A tyrosine on one of the target's helices lies between the antibody's two chains, with a leucine from each resting against it. The target is a LysR family transcriptional regulator from Thiotrichales, possibly just one domain of it, and the binder is an antibody Fv. All structures and binding effects here come from computation, not measurement.

The target sequence is TIKYIISVYETKSFITASEKCFVSQPALSMQIKKFEDYIGIQIFERGTKQVLITKSGMKIVNQAYKILDVVNNLKKIAELL

The starting antibody is VH: QVQLVQSGAEVKKPGSSVKVSCKASGGTVRNSIVSWVRQAPGQGLEWMGWIFHIYDVINYAQKFQGRVIITADESSNTAYMELNSLKSEDTAVYYCAKTPDDENGVSINLLNVRFAIWGQGTMVTVSS VL: DIVLTQTPLSLPVSLGDQASISCRSSQSAKFGGVNPGLHWYLQKPGQSPKLLIYKASNRASGVPDRFSGSGSGTDFTLKISRVEAEDLGVYFCSQISFSLTVTFGAGTKLELK

Numbering is sequential along each chain. H: marks the binder's heavy chain and L: its light chain, while residues without a prefix, such as that tyrosine, Y65, belong to the target. Each mutant is compared with the parent sequence, the best design so far.

## H:57 and L:98

Is V to A at position H:57, with F to R at position L:98, harmful or helpful? Very harmful, the prediction says, and no reliable pose emerges. H:V57 in CDR-H2 rests on M58, K59 and N62, and L:F98 in CDR-L3 lies against D69. Arginine might seem a natural partner for aspartate, but the pair gives up nonpolar surface in two places, and either loss could matter.

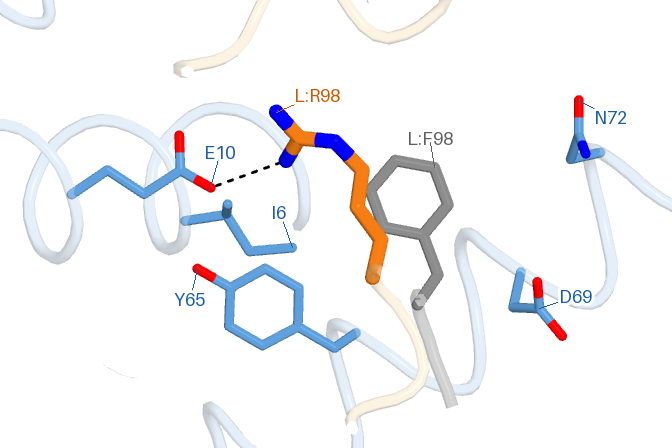
F to R at position L:98 near Y65, D69 and N72, with the old side chain gray, the new one orange and target residues blue. The close-ups each come from a single predicted structure, whose polar contacts are dashed; the description keeps to bonds found in a majority of the models.

## H:55 and L:100

Would Y to I at position H:55, with L to I at position L:100, hurt the binder's grip? Yes, predicted binding falls sharply, and the placement becomes uncertain. H:Y55 in CDR-H2 covers I53, K55 and M58, while L:L100 in CDR-L3 meets N62 and Y65. Isoleucine is hydrophobic, but its early branch may suit one or both spots poorly.

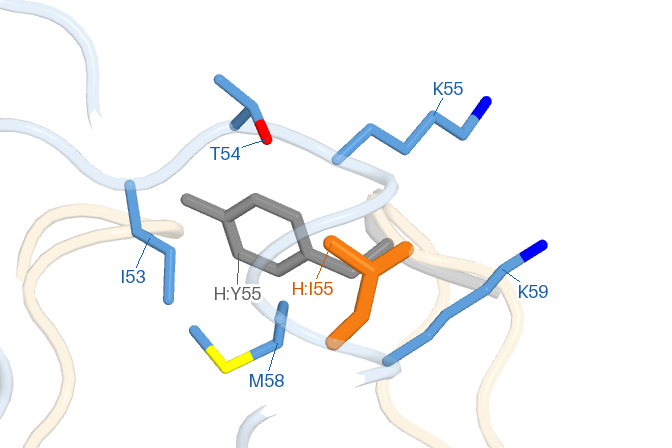
Y to I at position H:55, laid onto the parent's pose, near I53, K55 and M58.

## H:54, H:55 and L:100

A colleague expects weaker binding from I to L at position H:54, Y to D at position H:55 and L to M at position L:100. Do you agree? The prediction does, by a wide margin, and yields no dependable complex. H:I54 only grazes K55 and methionine keeps L:100 nonpolar, so the likeliest culprit is a small charged group replacing the ring against I53 and M58.

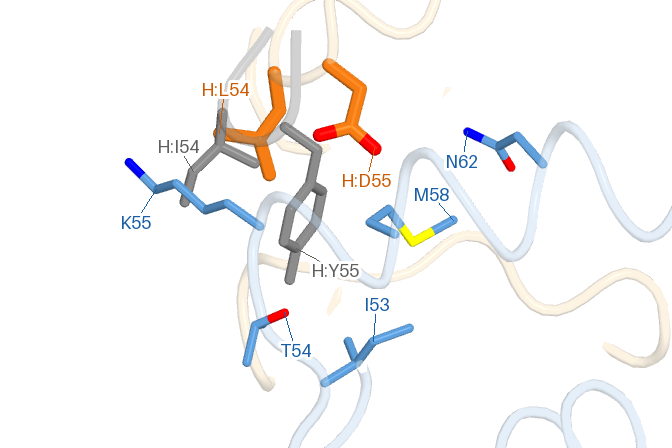
Y to D at position H:55 and I to L at position H:54, near I53, K55 and M58.

## H:59 and L:98

Does N to Q at position H:59, with F to Y at position L:98, help or harm? It is predicted to harm. H:N59 in CDR-H2 hydrogen-bonds to N62 and K66, whereas the longer glutamine hardly reaches either. The new tyrosine still lies against D69, and L:F31 gains K75. The lost bonds are one possible cause, the added hydroxyl another.

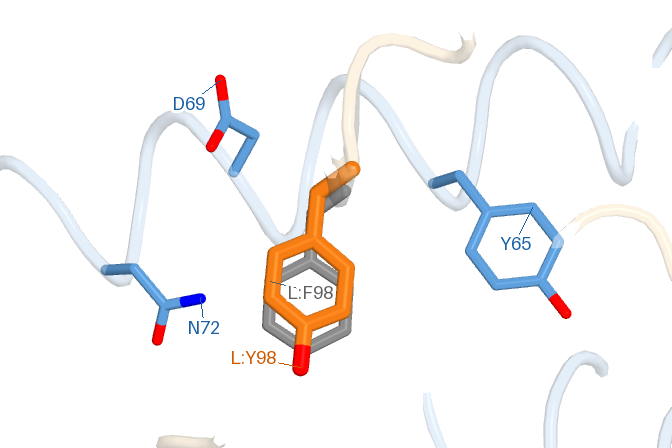
F to Y at position L:98, near Y65, D69 and N72.

## H:106 and L:99

Would V to Q at position H:106, with S to R at position L:99, loosen the grip? No, the modelled grip improves, and this mutant becomes the parent sequence. In CDR-H3, valine touches only Q50; glutamine adds K12 and hydrogen-bonds to the backbone of V51. In CDR-L3, serine skims K66 and D69, while arginine forms a salt bridge with D69. Either polar link could contribute.

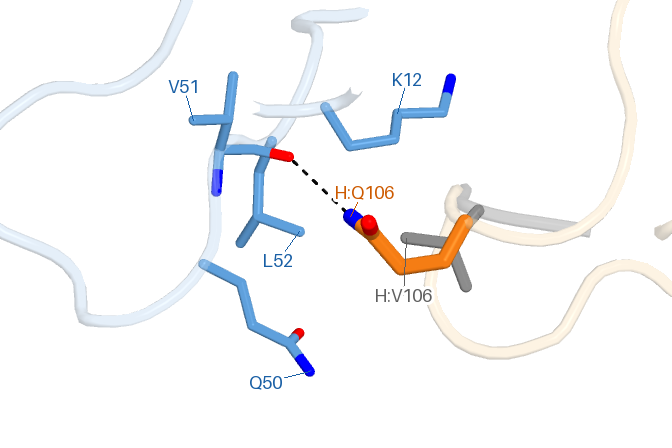
V to Q at position H:106, near K12, Q50, V51 and L52.

## L:36 and L:100

Is it true that P to N at position L:36, with L to P at position L:100, binds more poorly? Yes, far more poorly in the prediction, with no trustworthy pose. L:P36 has no lasting target contact but may shape CDR-L1. Proline at L:100 removes the leucine against N62 and Y65 and constrains the backbone, so either loop could be distorted.

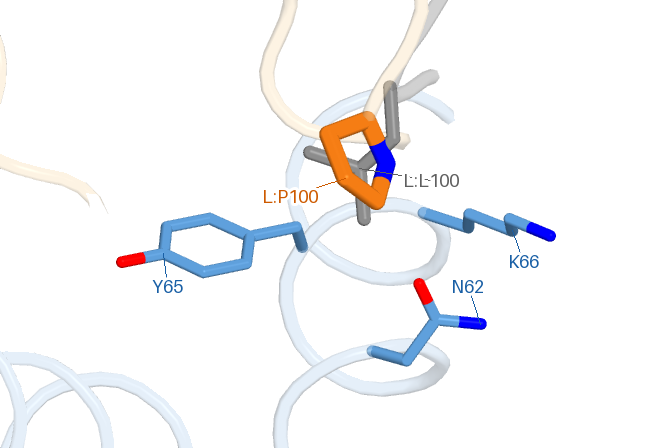
L to P at position L:100, laid onto the parent's pose, near N62, Y65 and K66.

## H:59, H:111 and L:99

Are N to A at position H:59, L to E at position H:111 and R to Y at position L:99 harmful or helpful? Severely harmful, by computation, leaving the binding geometry unresolved. Alanine cannot hydrogen-bond to N62 and K66, glutamate replaces a CDR-H3 leucine against Y65 with a charge, and tyrosine cannot form a salt bridge with D69. The blame cannot be divided.

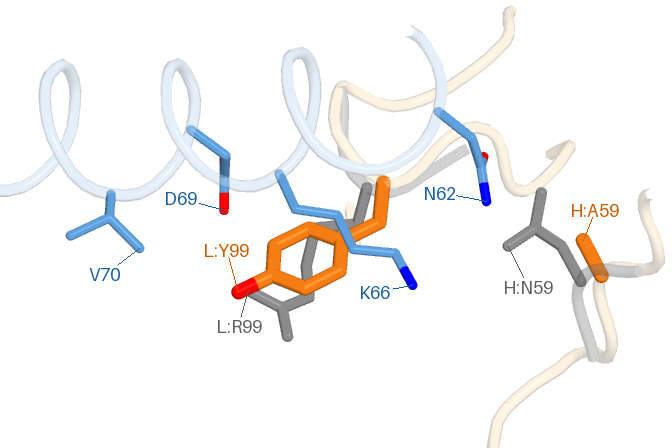
R to Y at position L:99 and N to A at position H:59, near N62, K66 and D69.

## H:54 and H:59

Would I to Y at position H:54, with N to Q at position H:59, weaken the hold? No, binding is expected to stay about level, and the parent sequence is kept. Tyrosine settles against K55, but H:D56 loses its salt bridge there and H:V57 leaves M58. Glutamine again drops the bonds to N62 and K66. Either the tyrosine compensates, or those bonds matter less than they appear to.

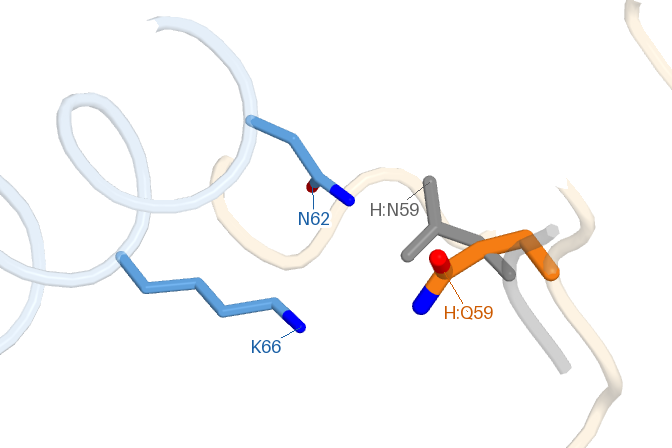
N to Q at position H:59, near N62 and K66.

## L:35 and L:96

Your colleague thinks N to K at position L:35, with I to T at position L:96, will bind less well. What is your opinion? Predicted binding is actually stronger, and both replacements are carried forward. Neither position, in CDR-L1 and CDR-L3 respectively, touches the target steadily before or after, and H:L110 even loses a contact with Y65. The contacts do not explain this gain.

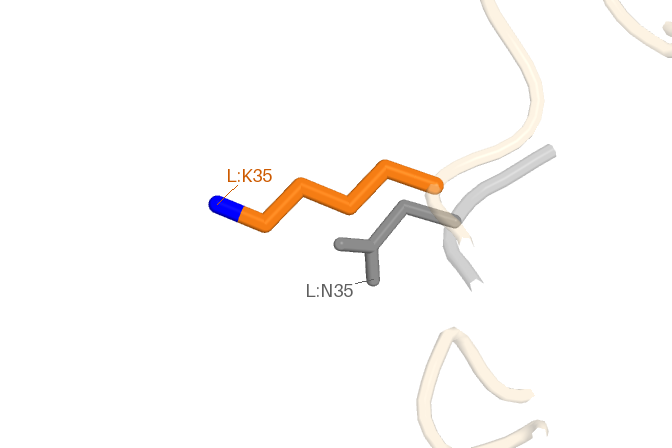
N to K at position L:35, with no target residue close enough to draw.

## H:101, H:106 and L:99

Do D to E at position H:101, Q to V at position H:106 and R to S at position L:99 harm or help? They harm, according to the prediction. H:101 makes no steady contact either way. Valine touches K12 but cannot keep glutamine's bond to the V51 backbone, and serine only brushes D69. This largely reverses the earlier gain at these positions, without showing which matters.

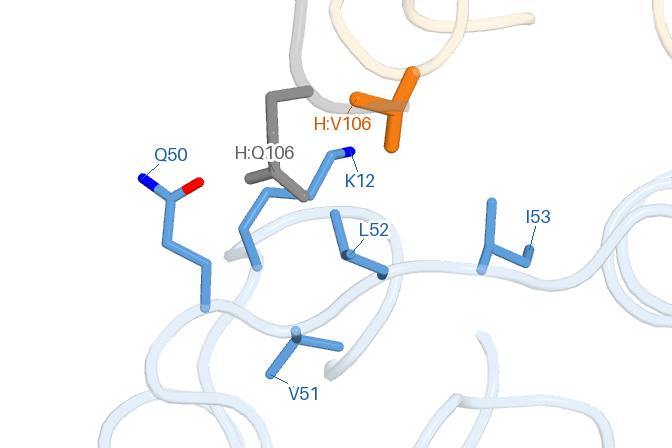
Q to V at position H:106, near K12, Q50 and V51.

## H:55 and L:98

Would Y to L at position H:55, with F to K at position L:98, hurt the grip? Yes, the computed loss is large, and no convincing pose remains. Two rings disappear, one from M58 and its neighbours, the other from D69. Flat surfaces may serve here better than a smaller hydrophobe or a complementary charge.

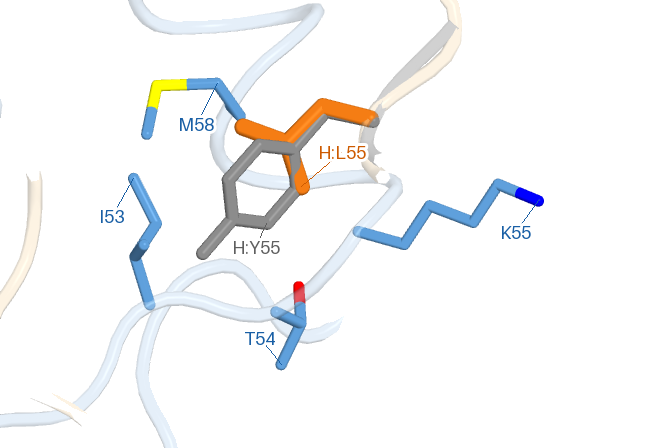
Y to L at position H:55, laid onto the parent's pose, near I53, K55 and M58.

## H:55 and H:57

Is a colleague right to expect poorer binding from Y to R at position H:55 and V to T at position H:57? Yes, much poorer in the model, which cannot place the antibody with confidence. Both parent residues cover M58, and both replacements are more polar. Arginine may also be repelled by K55.

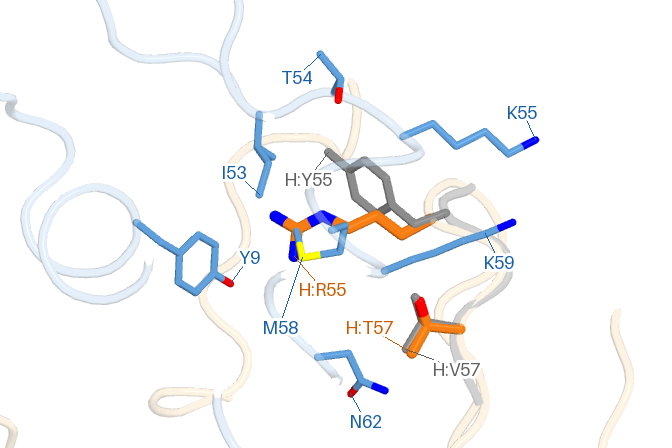
Y to R at position H:55 and V to T at position H:57, laid onto the parent's pose, near K55, M58 and K59.

## H:55, H:105 and H:106

Are Y to W at position H:55, G to R at position H:105 and Q to R at position H:106 helpful or harmful? Strongly harmful, the prediction suggests, with no settled pose. Tryptophan may be too bulky beside M58. The arginines replace a flexible glycine that grazes K12 and the glutamine bonded to V51, putting positive charge near a lysine, so tryptophan is not fairly tested.

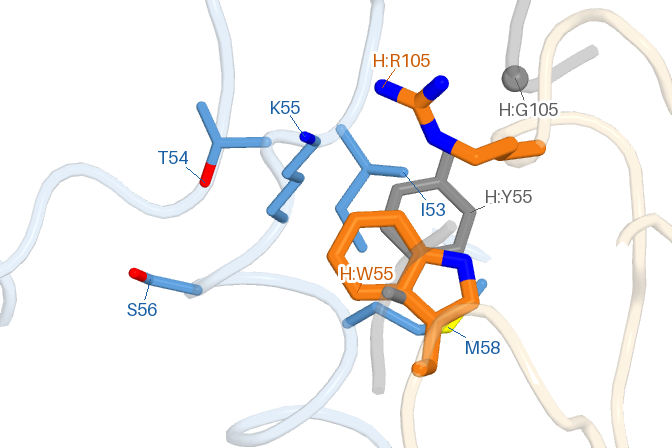
Y to W at position H:55 and G to R at position H:105, with I53, K55 and M58 drawn.

## H:57, L:31 and L:98

Would V to P at position H:57, with F to Y at positions L:31 and L:98, weaken binding? Yes, greatly in the prediction, and the pose shifts. Proline keeps N62 but loses M58 and K59, and H:Y55 leaves I53. L:F31 in CDR-L1 lies on L68, D69 and N72, whereas both new tyrosines make only glancing contacts. Their hydroxyls may fit badly, or proline may displace the whole interface.

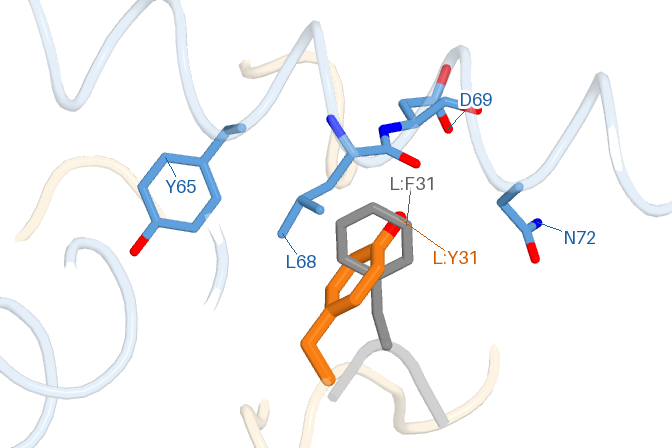
F to Y at position L:31, near L68, D69 and N72.

## H:106 and L:99 again

Is it true that Q to I at position H:106, with R to S at position L:99, binds less well? Yes, predicted binding is weaker. Isoleucine touches Y9, K12 and V51 through I53, and its backbone bonds to K12, but the side-chain bond to V51 is gone. Serine again barely reaches D69. More packing apparently fails to repay what glutamine or arginine supplies.

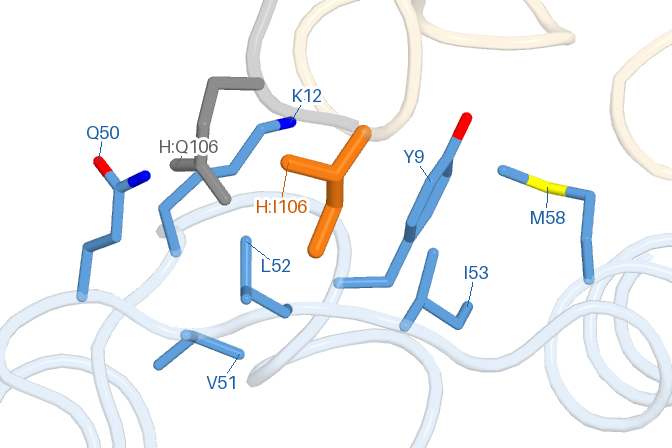
Q to I at position H:106, near Y9, K12, V51, L52 and I53.

## H:59 and H:109

Is N to K at position H:59, with N to R at position H:109, harmful or helpful? The computed harm is severe, and the complex is poorly defined. H:N59 bonds to N62 and K66, and H:N109 in CDR-H3 to E10. Lysine would face a like charge at K66, and arginine, although complementary to E10, may be too long.

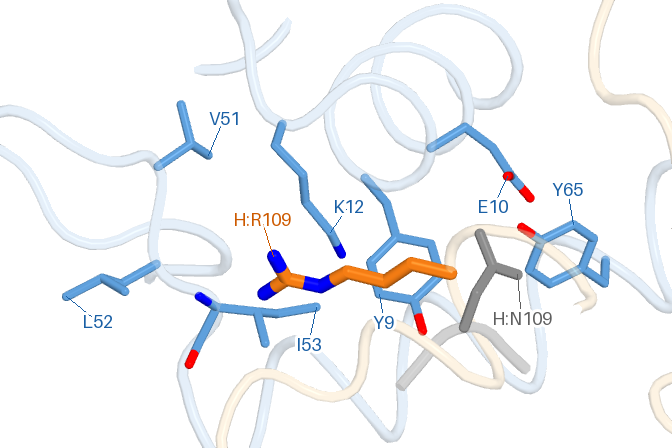
N to R at position H:109, laid onto the parent's pose, near Y9, E10 and K12.

## H:111, L:28 and L:99

Would L to I at position H:111, S to T at position L:28 and R to S at position L:99 hurt the grip? No, it is predicted to improve, giving a new parent sequence. Isoleucine stays against Y65, threonine in CDR-L1 makes a new hydrogen bond to N72, and serine now rests on D69. H:Q106 trades its V51 bond for bonds to K12 and the I53 backbone, H:F52 reaches M58, and H:N109 releases E10. Arginine is dispensable here, which hints that glutamine mattered more in the earlier comparisons.

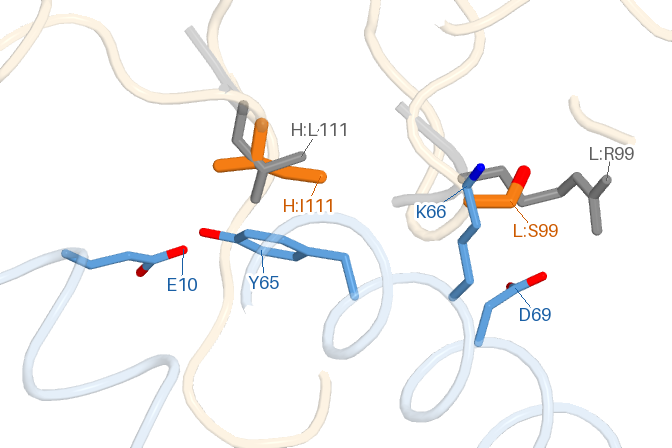
R to S at position L:99 and L to I at position H:111, near Y65, K66 and D69.

## H:110 and L:99

A colleague expects L to H at position H:110, with S to R at position L:99, to bind more poorly. Do you? The prediction supports your colleague emphatically. Leucine in CDR-H3 lies on M58 and N62, its backbone bonded to Y9. Histidine keeps that packing, adds Y65 and bonds to Y9 and N62, while arginine restores the D69 salt bridge. However, L:T28 loses N72 and L:V34 loses L68. Since arginine was tolerated before, burying a polar ring beside M58 is the likelier cost.

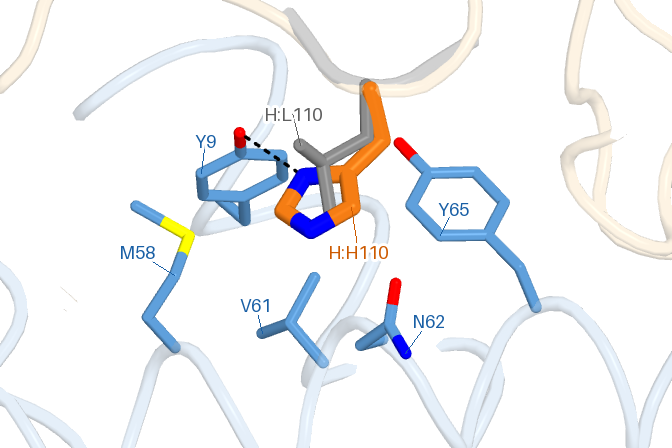
L to H at position H:110, near Y9, M58, N62 and Y65.

## The resulting design

The best design is VH: QVQLVQSGAEVKKPGSSVKVSCKASGGTVRNSIVSWVRQAPGQGLEWMGWIFHIYDVINYAQKFQGRVIITADESSNTAYMELNSLKSEDTAVYYCAKTPDDENGQSINLINVRFAIWGQGTMVTVSS VL: DIVLTQTPLSLPVSLGDQASISCRSSQTAKFGGVKPGLHWYLQKPGQSPKLLIYKASNRASGVPDRFSGSGSGTDFTLKISRVEAEDLGVYFCSQTSFSLTVTFGAGTKLELK

It carries H:Q106, H:I111, L:T28, L:K35 and L:T96, with L:99 back to serine. Its predicted binding is far better than the starting antibody's, and its interface is modelled with confidence.

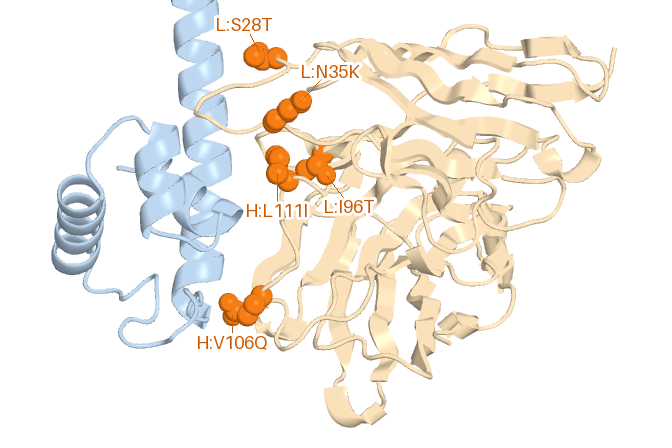
The whole final complex, with the target pale blue, the binder pale orange and side chains that differ from the start as orange spheres.

## What this target wants

The predictions favor nonpolar cover along the helix bearing M58, Y65 and L68. That means tyrosine at H:55, valine at H:57 and leucine at H:110 around M58, leucine at L:100 and isoleucine or leucine at H:111 against Y65, and phenylalanines at L:31 and L:98 by L68.

Around this core they favor neutral hydrogen-bonding side chains: glutamine at H:106 for the target backbone near V51 and I53, threonine at L:28 for N72 and, less decisively, asparagine at H:59 for N62 and K66. H:D56 pairs with K55 in the best design, but a salt bridge to D69 appears optional.

They disfavor charge, polarity or proline in the core, and added positive charge near K12, K55 or K66. Every mutant altering H:Y55, H:V57, L:F98 or L:L100 is predicted to bind worse, although replacements always come in combination, so each single preference remains an inference.